# Side-chain swaps in a minibinder against an anti-sigma factor antagonist

The target was an anti-sigma factor antagonist from Anaerolineales, possibly a single domain of the full protein. The site was a mostly helical surface that mixed nonpolar and polar side chains.

Target sequence: MELRTRYFNDVAILSVNGRLDAASSPEFTQMATEQMDAGYGRLVIDLKKVDFLSSAGIKALVQITQHSRQQGGDLRIANVRGQIKQVINLAGLHTVIKVYPNVVGATASYFPGPIPGP

Starting sequence of the 66-residue minibinder: PPNNRDQEKIFKPLDEFEEKIYRFVRAKKKKGGNDELTKEDFKELMKMIKDFQKKFRKLLKKVFPQ

Folding the sequences together gives this model.
């Protein structure tokens, strides 16, 4: 598993490449926690290159989401496709974690303006 | 600080589901690897999925009560 981190304002975008399983989830959780500790309580998790999501990965997503919300932030997921979409739907994660079609949409979701207009 | 006691309770249905799936797959491999699902196999799988979904969704609503 490889992790890439990008930033937009106070949003940390974590791109995961490979597997979210028992072997990789501790490192993923540690990185997300470090972002929150550094002041990035608004997280976007990019699953575009994730090819496997186990129960350990599900646990990590739930735990990090709970932690970020306790700090007044959130965790939002982008690029849920294929087999990963089936796992997320089966577990019902989409009912409690916000899911977006892409990173731009997930990131922009943290900046709601009063947009009826323009 | 939060500890893992409460998290283990939340994740029990997930751990049970994973163990049941592992045993199901292992049993199919003992019979020749590429066996198609029988009607009874499909019923067992659907029962495991349904039980997991019911239990885990209830726990998720308790953790995220929105």

One side of the site comprised target residues S55, I58, K59, V62, Q63, T65, Q66 and R69. The other comprised N89, L90, A91, L93, T95 and V96, with G92 and I97 in loops. The binder faced this surface with two helices.

All structures and binding effects described here were computed, and none was measured. Each mutant carried one swap and was compared with the template, meaning the best design up to that point.

## 1. F64W

In the loop after binder helix 2, F64 lay against target V62, T65, Q66, R69 and V96. With tryptophan in its place, the mutant was predicted to bind far more weakly. No reliable model of the complex emerged, so the cause was uncertain, although the larger double ring may not have fitted.

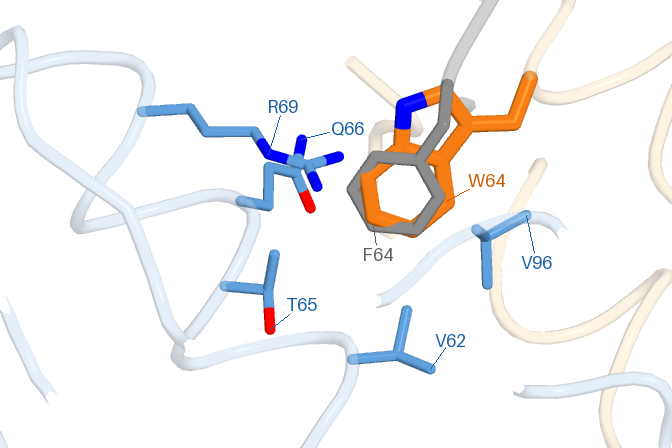
F64W, with the old side chain in gray, the new one in orange, and target V62, T65, Q66, R69 and V96 in blue. These views use one predicted model apiece and draw its polar contacts as dashes; the discussion ignores those that don't recur across predictions.

## 2. L14S

Serine replaced L14, a helix 1 residue that rested on target S55, I58 and K59. This mutant came out far behind in the prediction and could not be placed on the target with confidence. A small polar side chain probably failed to cover the nonpolar surface that leucine had buried.

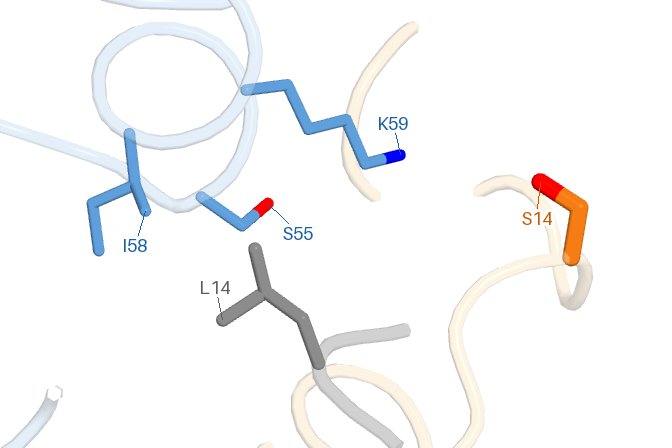
L14S, laid onto the template's pose, beside target S55, I58 and K59.

## 3. F64L

Binder F64, whose ring met target V62, T65, Q66, R69 and V96, was swapped for leucine. The mutant was predicted to bind more tightly and became the template. L64 kept T65, Q66 and V96 but gave up V62 and R69, while binder Q7 gained a hydrogen bond to target Q63. Together with the tryptophan result, this suggested that a compact nonpolar side chain fitted here more easily than an aromatic ring.

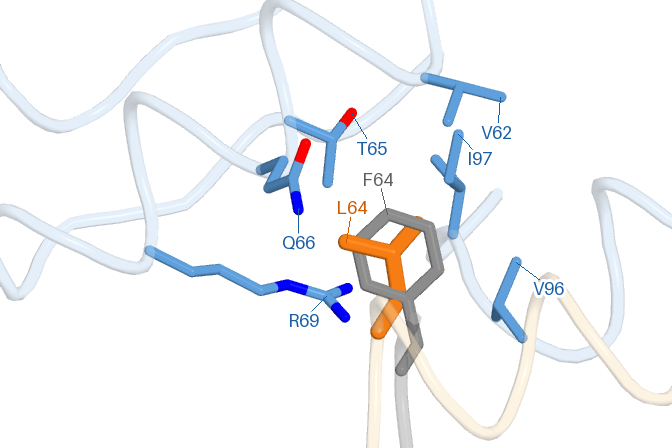
F64L among target V62, T65, Q66, R69, V96 and I97.

## 4. E19A

E19, on binder helix 1, had no lasting contact with the target and was shortened to alanine. Predicted binding was essentially unchanged, and the template was kept. A19 also stayed clear of the target, which probably explained why its loss of charge mattered little. Elsewhere, binder V63 no longer leaned on target Q66.

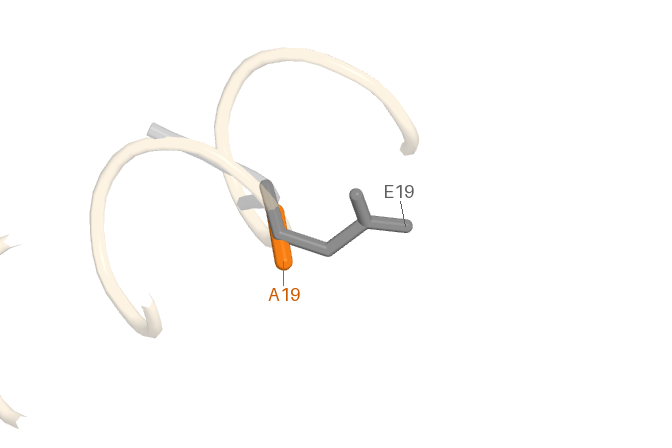
E19A, with no target residue near enough to be drawn.

## 5. L14H

Histidine was introduced at binder L14, the helix 1 contact for target S55, I58 and K59. The prediction put this mutant far behind the template and yielded no dependable binding arrangement. Histidine retained much more bulk than serine had, so the two results pointed to a need for leucine's nonpolar character or branched shape.

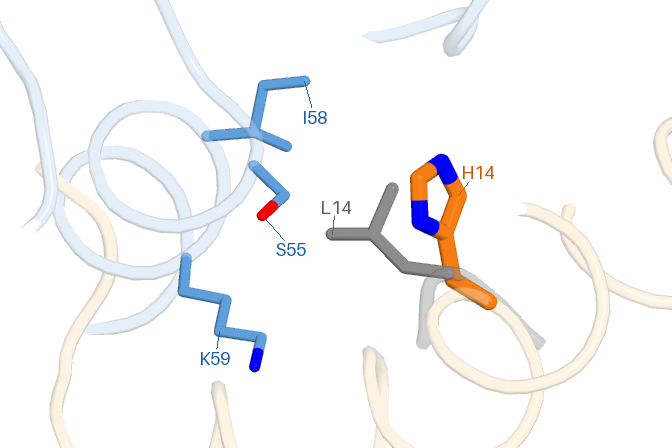
L14H, superimposed on the template's pose, with target S55, I58 and K59.

## 6. F11L

The ring of F11, on binder helix 1, lay across target K59, V62 and Q63. Swapping it for leucine gave a mutant that was predicted to bind much more weakly, with no trustworthy placement on the target. Leucine was still nonpolar, but it may have lacked the reach and flat face needed to span these residues.

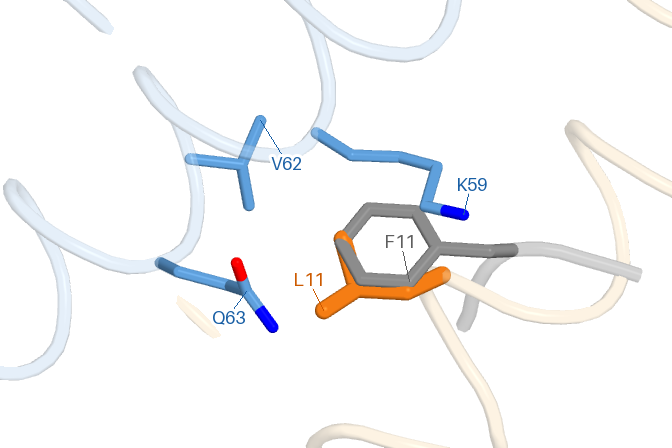
F11L facing target K59, V62 and Q63.

## 7. F56Y

This swap added a hydroxyl to F56, a helix 2 residue that sat against target I58 and A91. The mutant came out far behind in the prediction, and its position on the target was left uncertain. Neither of those target side chains can form hydrogen bonds, so the hydroxyl may have been buried without a partner or simply lacked room.

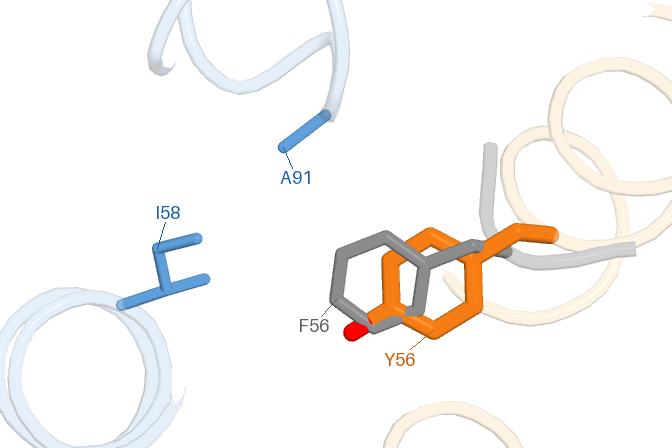
F56Y, laid onto the template's pose, near target I58 and A91.

## 8. F52Y

One turn earlier on helix 2, binder F52 touched target L90 and A91 and was likewise changed to tyrosine. Far weaker binding was predicted, again without a convincing complex. The likeliest reading was that this nonpolar patch had no place for a polar ring tip.

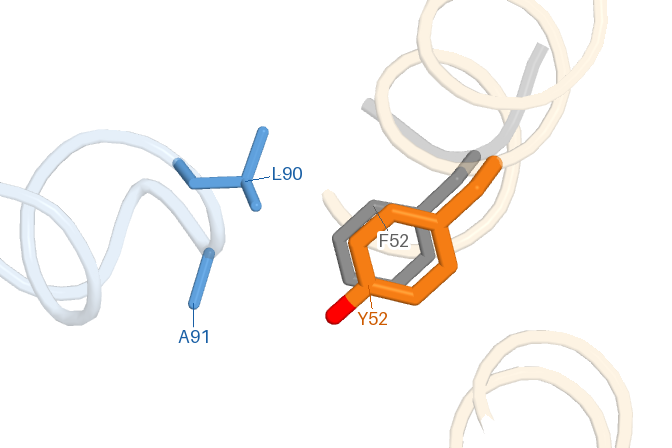
F52Y alongside target L90 and A91.

## 9. F11Y

Tyrosine was next tried at binder F11, which covered target K59, V62 and Q63. The mutant was predicted to bind more weakly, though the drop was smaller than with leucine. Y11 kept the same partners, and binder E18 gained a hydrogen bond to the backbone of target S55. Retaining the ring seemed to preserve the fit, but the contacts did not explain the cost of the hydroxyl.

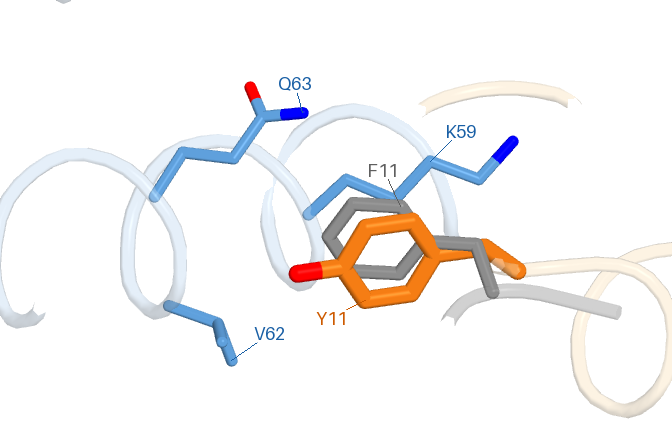
F11Y against target K59, V62 and Q63.

## 10. D15Y

D15, on binder helix 1, formed a salt bridge with target K59 before being swapped for tyrosine. In the prediction, the mutant came out behind. Y15 lay against target S55 and K59, but the salt bridge was gone, as were the hydrogen bond from binder Q7 to target Q63 and the contact of binder L14 with K59. Binder E18 gained packing and a backbone hydrogen bond at target S55, and binder I49 met target L90. These additions apparently did not make up for losing the charge pair and its neighbouring contacts.

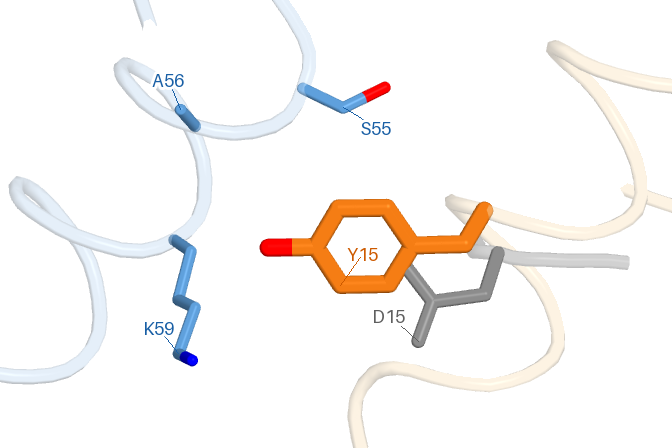
D15Y with target S55, A56 and K59.

## 11. P2M

Methionine replaced P2, which rested on target Q66 from the binder's N-terminal loop. The two designs came out about level in the prediction, so proline stayed. M2 only grazed Q66, suggesting that close packing from this position contributed little.

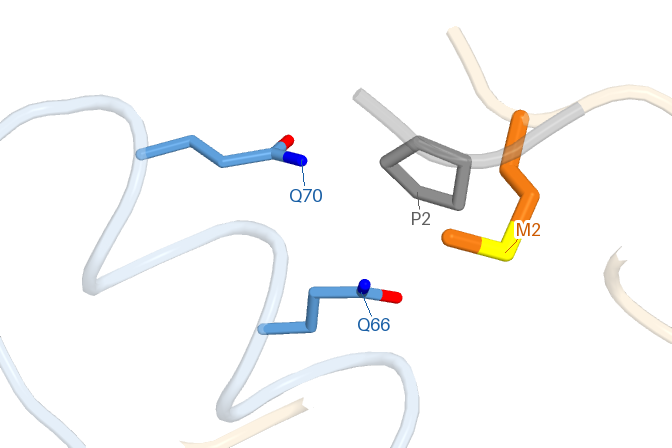
P2M near target Q66 and Q70.

## 12. I10L

I10, a helix 1 residue with no persistent target contact, was changed to its isomer leucine. This mutant came out ahead in the prediction, making I10L/F64L the template. L10 merely brushed target V62. Elsewhere, binder I49 and L64 gained contacts with target L90 and I97, respectively, while binder L60 and V63 lost theirs with target V62 and Q66. The benefit may have been indirect, arising from leucine's greater preference for helices or a small shift in packing.

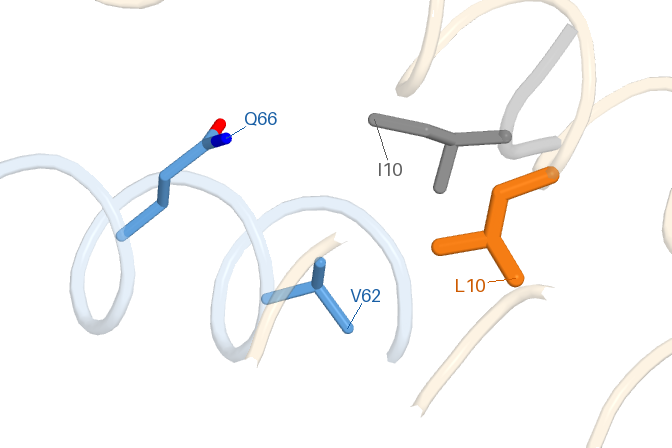
I10L beside target V62 and Q66.

## 13. Q7K

Binder Q7, on helix 1, was hydrogen-bonded to target Q63 and Q66. Its replacement by lysine was predicted to weaken binding. K7 held on to Q66 but lost Q63. A glutamine amide can both donate and accept hydrogen bonds, whereas lysine's charged tip only donates, which may have made it a poorer link between the target glutamines.

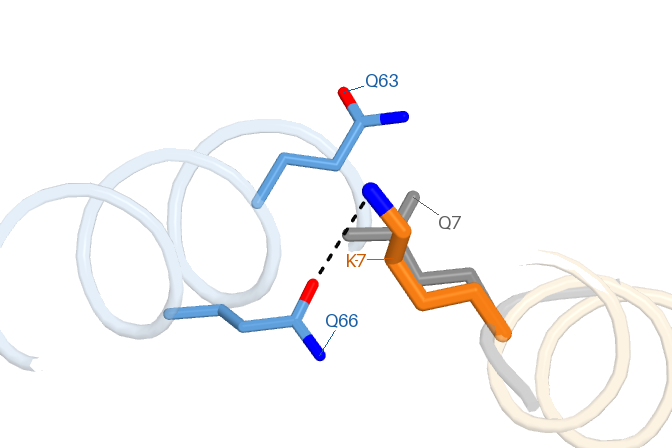
Q7K with target Q63 and Q66.

## 14. K47A

Alanine took the place of K47, a helix 2 residue that made no sustained contact with the target. The prediction showed no appreciable difference, and the swap was not carried forward. A47 did not engage the target either, consistent with a position outside the interface.

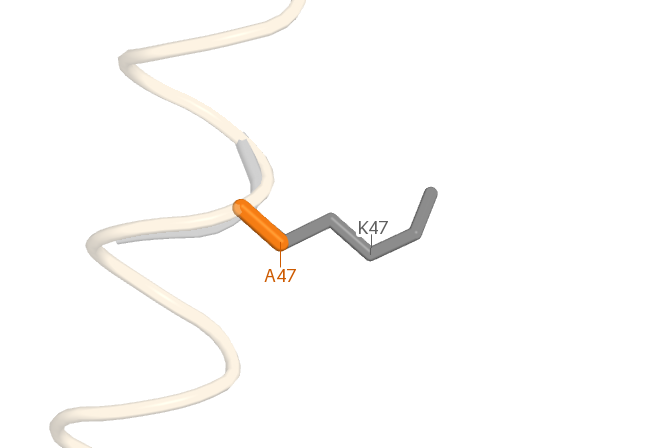
K47A, with no target residue within drawing range.

## 15. N3M

N3, in the binder's N-terminal loop, lacked a stable target partner and was swapped for methionine. The mutant was predicted to bind more tightly, and the template became N3M/I10L/F64L. M3 made only glancing contact with target Q63, while the backbone of binder V63 gained a hydrogen bond to target Q66. The ends of the binder may have settled more favorably, but such light contact left the reason unclear.

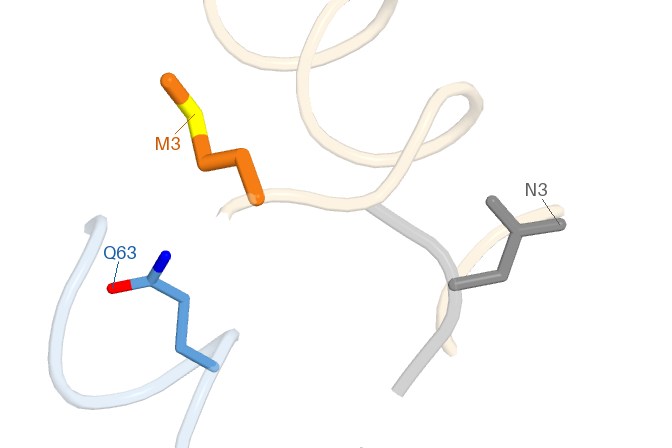
N3M near target Q63, with the previous binder laid onto the new pose.

## 16. F56I

Binder F56, which in this template lay against target A91, was swapped for isoleucine. The mutant fell far behind in the prediction. I56 still touched A91, and binder M3 now reached target K59. However, binder N4 lost its hydrogen bond to target Q66, binder F11 its contact with target Q63, and binder R57 its hydrogen bond to the backbone of target N89. These scattered losses, together with the tyrosine result, suggested that an unmodified phenyl ring here helped seat the whole binder.

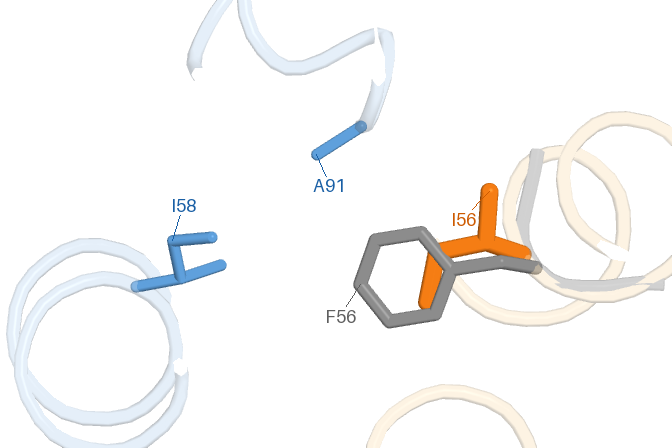
F56I next to target I58 and A91.

## The final design and what the predictions favored

The best design was N3M/I10L/F64L, which was predicted to bind far more tightly than the starting design and had a confidently modelled interface.

Final sequence: PPMNRDQEKLFKPLDEFEEKIYRFVRAKKKKGGNDELTKEDFKELMKMIKDFQKKFRKLLKKVLPQ

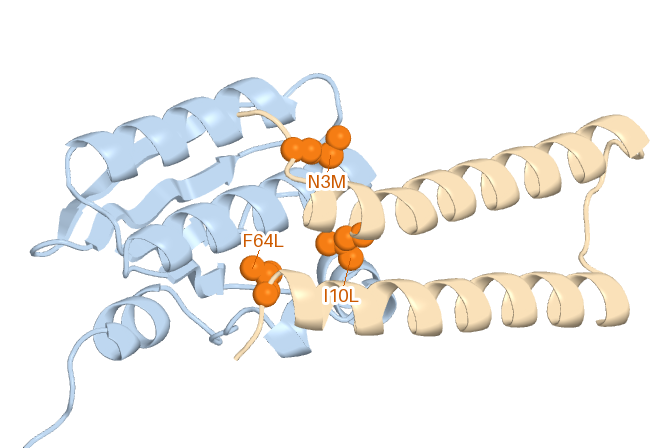
The final complex, with the target in pale blue, the binder in pale orange, and the side chains changed by N3M/I10L/F64L as orange spheres.

The predictions favored a closely fitted nonpolar core. On binder helix 1, this meant phenylalanine at position 11, over target K59, V62 and Q63, and leucine at 14, over S55, I58 and K59. On helix 2, it meant phenylalanines at 52 and 56, against target L90 and A91. Binder F17 and L60 extended this core in the model, although neither was varied.

Around the core, the predictions favored matched polar partners: glutamine at binder position 7 for target Q63 and Q66, and aspartate at 15 for target K59. Binder N4, E18, Q53 and R57 supplied further modelled hydrogen bonds whose importance was not tested. The predicted gains came from the margins, with leucine at 64 and 10 and methionine at 3, whereas the swaps at 2, 19 and 47 made little difference.

By the same predictions, the changes to avoid in the binder were polar side chains at 14, hydroxyls on the rings at 11, 52 and 56, aliphatic replacements at 11 and 56, tryptophan at 64, and swaps at 7 or 15 that broke the pairing with target Q63 or K59.